# A nanobody against a RelE/StbE family toxin

The starting design is a nanobody (VHH) modelled against a bacterial mRNA interferase toxin of the RelE/StbE family, from a type II toxin-antitoxin system.

Target sequence: MTIFYAKRFLKQYQKAPKYIHESFDERLKLFLENRSHPSLHYHPLHGPFEGKVSINVTGDWRTIFLEEKNGDLRFFAIGTHSELYK

Starting design: QVQLVESGGGSVQAGGSLRLSCAASGTTFGIIQMGWFRQAPGKEREGVAALDRIARFTYYADSVKGRFTVSLDNAKNTVYLQMNSLKPEDTALYYCAAATPSNVRFSVESNYQYWGQGTQVTVSA

All structures and outcomes here are computed, and none has been confirmed by experiment. Residues are numbered sequentially along each chain, without an antibody numbering scheme.

The nanobody sits along the target's first strand and neighbouring helices. In CDR1, F29 rests on target Q14 and I32 on target L10. In CDR2, D52 hydrogen-bonds to target Y5, I54 nestles among hydrophobic residues, R56 lies against target D25, and F57 and Y59 cover the start of the strand. CDR3 follows that strand, with N103 and R105 also reaching target R74 and D72.

Each design is compared with the parent sequence, meaning the best so far.

## The CDR2 and CDR3 contacts

Binder I54 touches target Y5, F9, L10 and Y13, while S102 bonds to the target Y5 backbone. V104 grazes target T2 and F4, and R105 contacts both and forms a salt bridge with target D72. Are I54G, S102Y, V104M and R105L together predicted to strengthen or weaken binding?

They are predicted to weaken it greatly, and no reliable pose emerges. Losing both a hydrophobic side chain and a salt bridge may be responsible, though the edits cannot be separated.

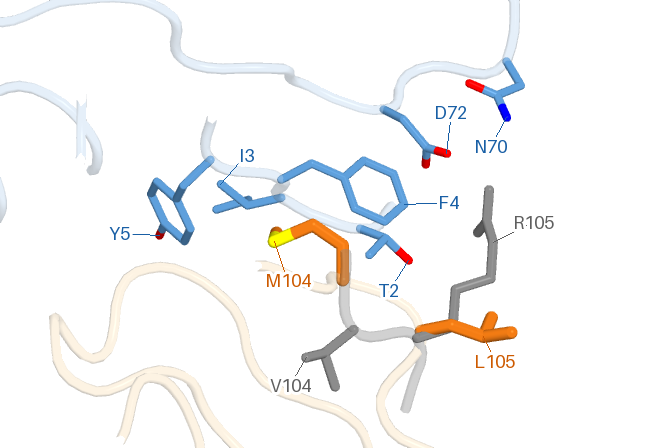
R105L and V104M are overlaid on the parent's pose near target T2, F4 and D72, with old side chains gray, new ones orange and target residues blue. In every panel, a dashed line is a polar contact in that particular model; the text follows the consensus of the predictions, so the two can differ.

Binder D52 and I54 both contact target Y5, R56 lies against target D25, and Y59 touches target T2 and bonds to the target I3 backbone. Do D52E, I54R, R56Q and Y59E leave predicted affinity intact?

No, it drops sharply, and the binder cannot be placed with confidence. Putting a charged arginine in a hydrophobic patch is one plausible cause.

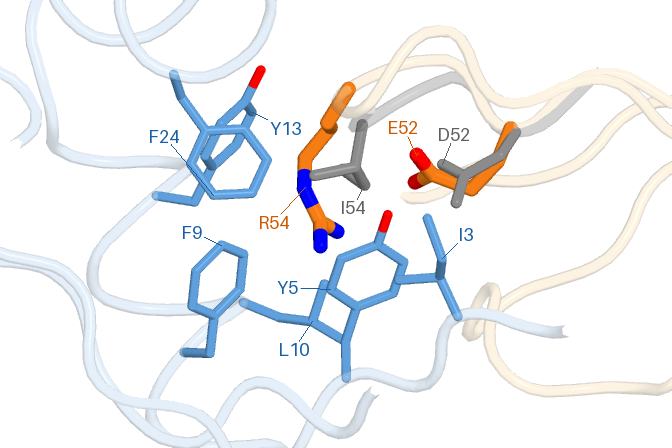
I54R and D52E are overlaid on the parent's pose near target Y5, F9, L10 and Y13.

Binder F57 rests on target M1, I3 and L32. Is the F57Y design expected to keep, gain or lose binding?

It is likely to gain binding, and becomes the parent sequence. Tyrosine keeps the same neighbours, although binder I32 loses touch with target L10. The added hydroxyl may suit a partly exposed site, but the contacts do not explain the gain.

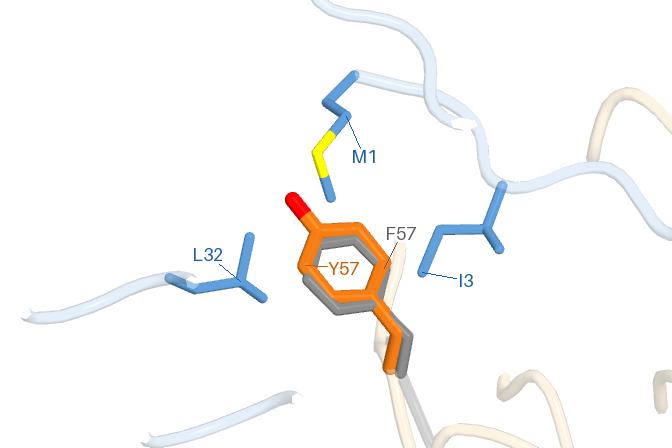
F57Y is shown beside target M1, I3 and L32.

## CDR1, CDR3 and the first helix

In this parent, binder F29 touches target Q14, P101 touches target L10, and S102 has no steady partner. Are F29S, P101M and S102T predicted to strengthen or weaken binding?

They are predicted to strengthen it, and all are carried forward. Binder S29 and M101 make no lasting contact, but T102 hydrogen-bonds to the target Y5 backbone and I32 regains target L10. Meanwhile, binder N103 and R105 leave target F4, and N103 loses its bond to target R74. Removing proline may let CDR3 settle differently, though no single edit can take the credit.

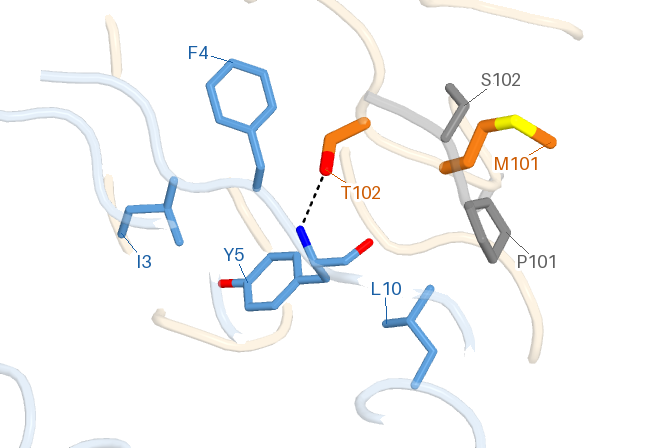
S102T and P101M are shown near target F4, Y5 and L10.

Binder G30, in CDR1, has no steady contact with the target. Does G30N leave predicted affinity intact?

Yes, it is about the same, and the parent sequence stays. The asparagine only brushes target Q14, probably too lightly to matter.

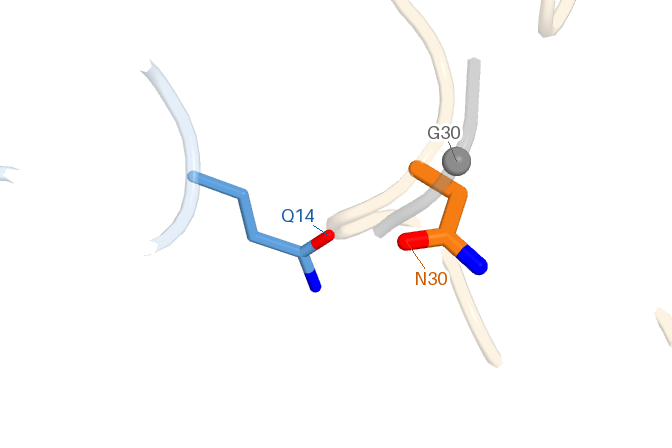
G30N is shown beside target Q14.

Binder I32 touches target L10 and T102 bonds to the target Y5 backbone, while Q33 and M101 have no steady partners. With I32V, Q33M, M101G and T102S, is the design expected to keep, gain or lose binding?

It is likely to gain binding, and becomes the parent sequence. Binder V32 meets target Y5 and L10, S102 rests on target A6 and K7, G101 skims target L10, and M33 makes no steady contact. Binder N103 recovers target F4 and R74 and forms a backbone-to-backbone hydrogen bond with target Y5. The smaller side chains may together let CDR3 lie closer to the strand.

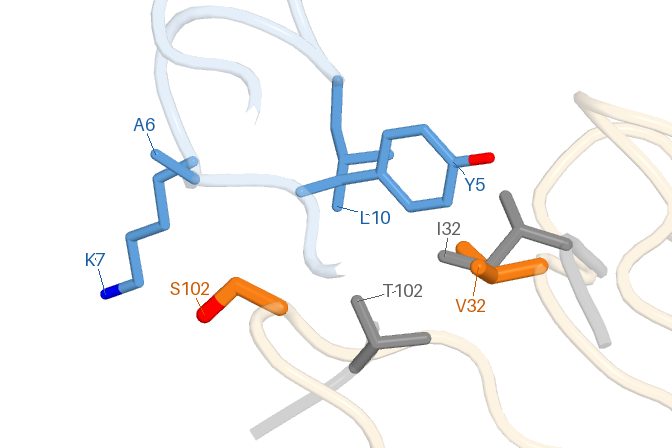
T102S and I32V are shown near target Y5, A6, K7 and L10, with the old binder overlaid on the new pose.

## The first strand and the hydrophobic patch beside it

Binder Y59 lies on target T2 and hydrogen-bonds to the target I3 backbone. Is Y59K predicted to strengthen or weaken binding?

It is predicted to weaken it, so the edit is dropped. Lysine bonds to the target M1 backbone instead. A flexible chain probably cannot replace a ring that both covers the strand and positions a hydroxyl at its edge.

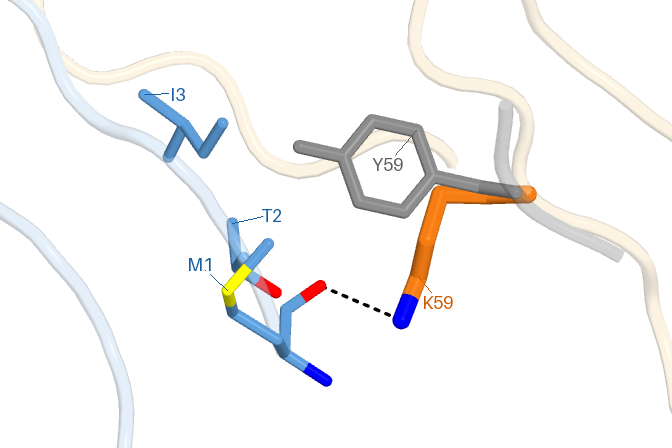
Y59K is shown beside target M1, T2 and I3.

Binder V32 touches target Y5 and L10, and I54 now sits among target Y5, F9, Y13 and F24. Y59 holds target T2 and I3, and S102 meets target A6 and K7. Do V32R, I54T, Y59F and S102A leave predicted affinity intact?

No, it falls steeply, with no dependable pose, and the parent sequence stands. Two hydrophobic contact residues turn charged or polar and position 59 loses its hydroxyl, any of which could contribute.

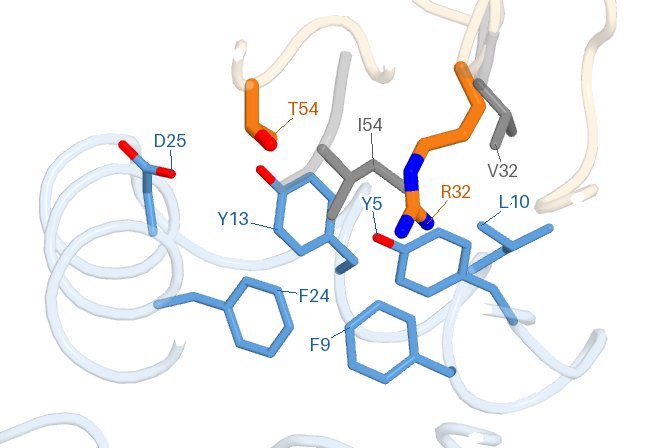
I54T and V32R are overlaid on the parent's pose near target Y5, F9, L10, Y13 and F24.

Binder V32 meets target Y5 and L10, Y57 covers target M1, I3 and L32, and Y59 holds target T2 and I3. N103 touches target F4 and bonds to target Y5 and R74. Are V32I, Y57W, Y59R and N103K expected to keep, gain or lose binding?

They are likely to lose much of it, and are discarded. Binder I32 keeps the same partners, but W57 loses target I3 and R59 shifts to the target M1 backbone. Binder S102 leaves target A6 and K7 and takes over the backbone bond to target Y5. K103 brings a positive charge close to target R74, so repulsion may add to the lost contacts.

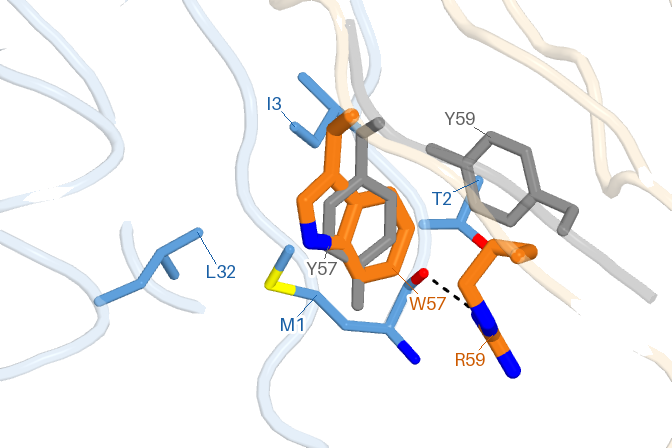
Y57W and Y59R are shown near target M1, T2, I3 and L32.

Binder V32 contacts target Y5 and L10, Y57 covers target M1, I3 and L32, S102 meets target A6 and K7, and V104 skims target T2 to F4. Are V32I, Y57F, S102A and V104P predicted to strengthen or weaken binding?

They are predicted to weaken it severely, leaving no trustworthy pose, and none is kept. Y57F undoes an earlier gain, and proline, which restricts the backbone and lacks an amide hydrogen, may fit badly alongside the strand.

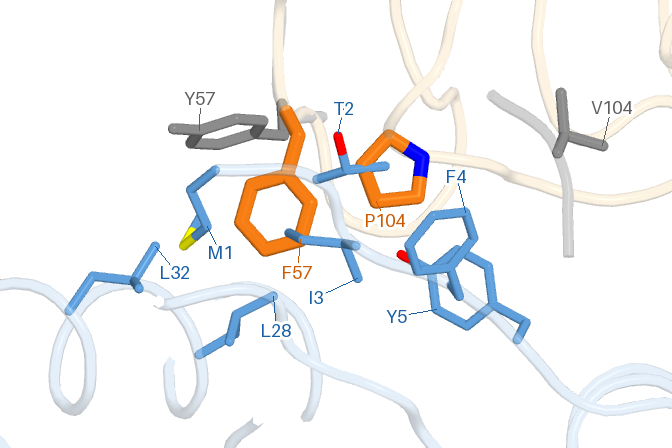
Y57F and V104P are overlaid on the parent's pose near target M1, I3, F4 and L32.

Binder A55 lightly touches target I3, Y5, D25 and L28. Does A55K leave predicted affinity intact?

No, this edit alone causes a large drop and leaves the pose uncertain, so it is set aside. Although target D25 offers an opposite charge, the site is probably too cramped and hydrophobic for lysine. Light contact need not mean spare room.

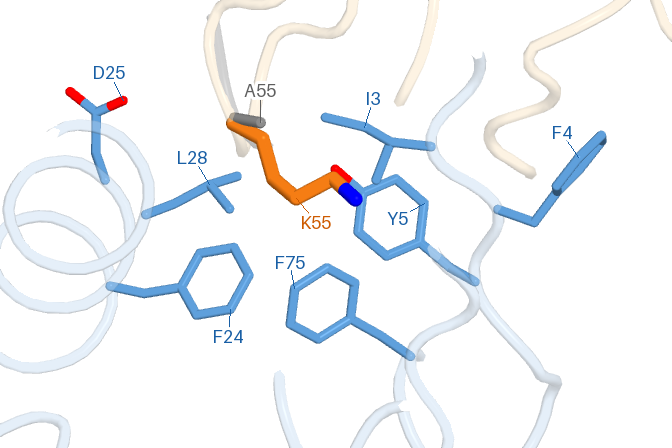
A55K is overlaid on the parent's pose among target I3, Y5, F24, D25 and L28.

Binder Y59 holds target T2 and I3, S102 meets target A6 and K7, and N103 engages target F4, Y5 and R74. Are Y59F, S102G and N103V expected to keep, gain or lose binding?

A large loss is likely, and the parent sequence stays. Binder F59 only grazes target M1, and V103 retains just target F4. Binder G102 and V104 form backbone bonds with target Y5 and I3, but V32 loses target L10 and Y57 loses target I3. The new backbone pairing apparently cannot offset the missing side-chain bonds and packing.

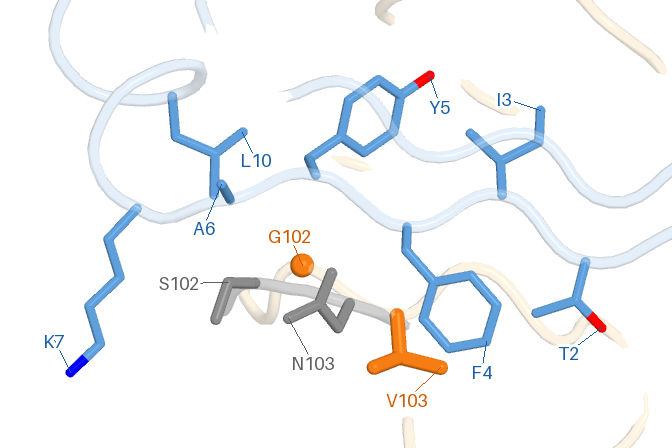
S102G and N103V are shown along target T2 to K7 and near L10.

## Around target Y5, A6 and K7

Binder S102 rests on target A6 and K7. Is S102D predicted to strengthen or weaken binding?

Neither; predicted binding stays about the same, and serine is retained. Aspartate keeps both neighbours, while binder N103 loses target F4. No salt bridge with target K7 appears, which may be why the charge brings no benefit.

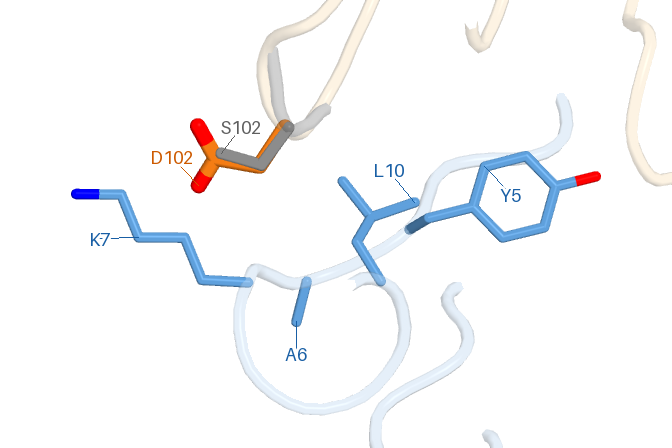
S102D is shown near target Y5, A6, K7 and L10.

Binder Y57 covers target M1, I3 and L32, G101 skims target L10, S102 meets target A6 and K7, and N103 engages target F4, Y5 and R74. Do Y57F, G101P, S102N and N103S leave predicted affinity intact?

No, it drops heavily, and the edits are discarded. Binder F57 keeps its neighbours, P101 has no steady partner, and N102 moves to target Y5 and L10. Binder I54 trades target F24 for L10 and a backbone bond to Y13. S103 keeps only target F4, perhaps being too short to reach target R74, though the other edits may share the blame.

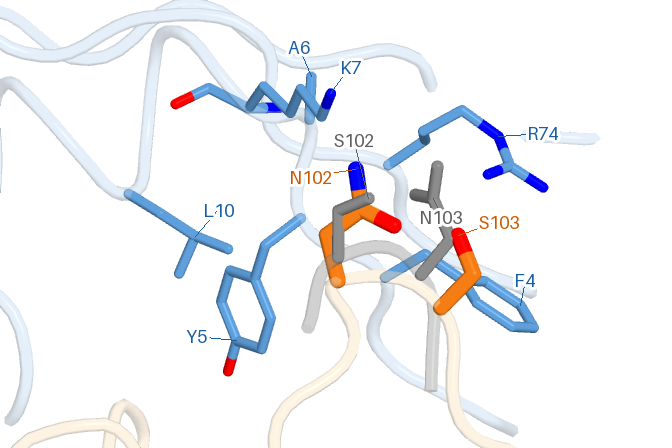
S102N and N103S are shown near target F4, Y5, L10 and R74.

Binder I54 sits among target Y5, F9, Y13 and F24, Y57 covers target M1, I3 and L32, and N103 engages target F4, Y5 and R74. Are I54G, Y57H and N103Y expected to keep, gain or lose binding?

They are likely to lose a great deal, with no convincing pose, so the parent sequence holds. Glycine would leave the aromatic patch unfilled, but the other edits also alter well-connected residues.

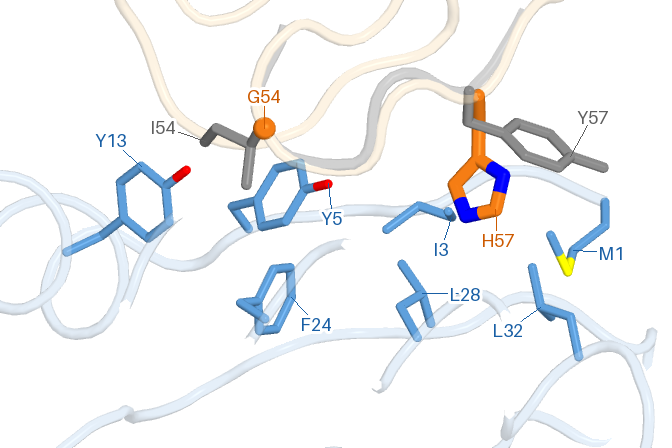
Y57H and I54G are overlaid on the parent's pose near target M1, I3, Y5, Y13 and F24.

Binder S102 lies against target A6 and K7. Is S102A, on its own, predicted to strengthen or weaken binding?

Neither; the prediction hardly moves, and the parent sequence is unchanged. Alanine keeps both contacts, so the serine hydroxyl seems dispensable. The losses in earlier designs containing S102A therefore probably arise from their other edits.

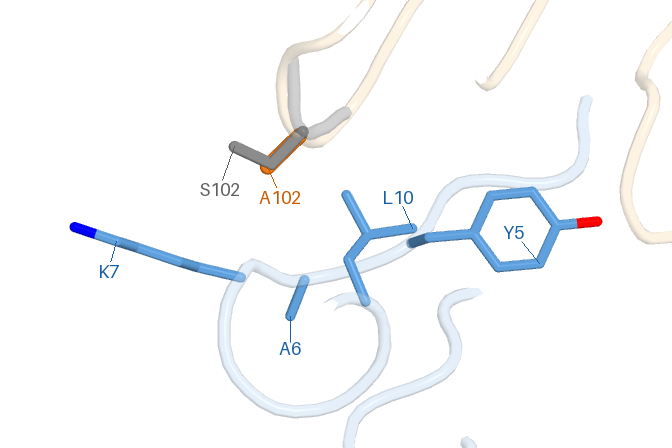
S102A is shown near target Y5, A6, K7 and L10.

Binder I54 contacts target Y5, F9, Y13 and F24, A55 grazes target I3, Y5, D25 and L28, and G101 skims target L10. Do I54V, A55I and G101M leave predicted affinity intact?

No, it falls markedly, and none is kept. Binder I55 presses on target I3, Y5, Y13 and F24, while V54 retains only target Y5. M101 finds no steady partner, and binder V32 loses target Y5 and L10. Bulk at position 55 may push its neighbour out of the patch, so even a hydrophobic addition can come at a cost.

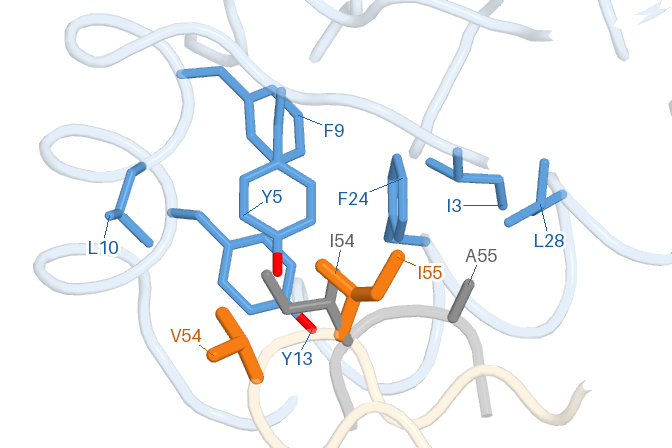
I54V and A55I are shown among target I3, Y5, F9, Y13 and F24.

Binder Y59 holds target T2 and I3, S102 meets target A6 and K7, and N103 engages target F4, Y5 and R74. Are Y59N, S102T and N103T expected to keep, gain or lose binding?

They are likely to lose much of it, and are dropped. Binder N59 bonds to the target M1 backbone, T102 touches target K7 and pairs with the target Y5 backbone, and T103 keeps only target F4. Losing the bonds to target I3 and R74 probably contributes.

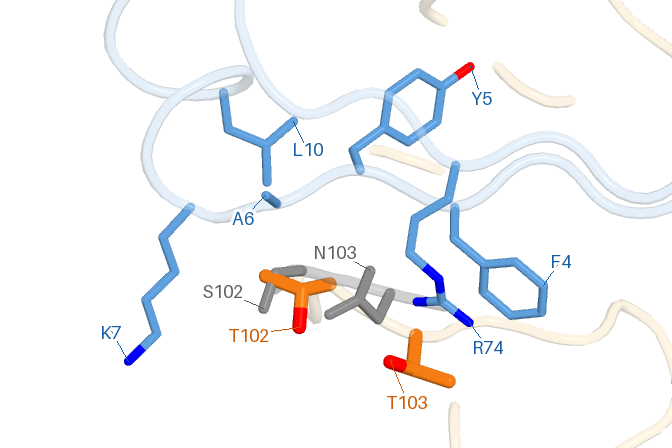
S102T and N103T are shown near target F4, Y5, K7 and R74.

## What this target wants from a binder

The best design overall differs from the start by F29S, I32V, Q33M, F57Y and P101G. It is predicted to bind far better, with a confidently modelled interface.

Final design: QVQLVESGGGSVQAGGSLRLSCAASGTTSGIVMMGWFRQAPGKEREGVAALDRIARYTYYADSVKGRFTVSLDNAKNTVYLQMNSLKPEDTALYYCAAATGSNVRFSVESNYQYWGQGTQVTVSA

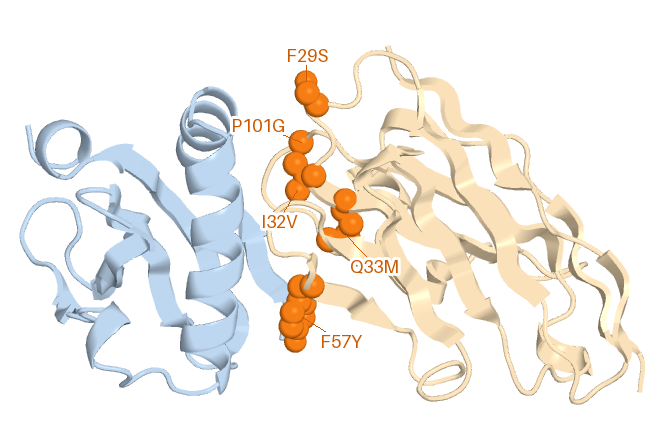
The final complex shows the target in pale blue and the binder in pale orange, with side chains that differ from the start as orange spheres.

The predictions favor hydrophobic packing around target Y5, combined with hydrogen bonds along the first strand. Binder I54 fills the patch of target Y5, F9, Y13 and F24, supported by D52 bonding to target Y5, V32 on target Y5 and L10, and R56 against target D25. Binder position 55 appears to need a small side chain such as alanine.

Tyrosine is favored over phenylalanine at binder position 57, covering target M1, I3 and L32, and over lysine at 59, where it bonds to the target I3 backbone. In CDR3, N103 links target F4, Y5 and R74, and R105 contacts target T2 and F4. Every design replacing I54 or N103 fares far worse, although always with other edits present.

There is more freedom at binder position 102, which accepts serine, alanine or aspartate, and at 30, which accepts glycine or asparagine. The predictions argue against lysine at 55 or 59 and, less directly, against bulk at 55, small or polar residues at 54, positive charge beside target R74, and proline at 104.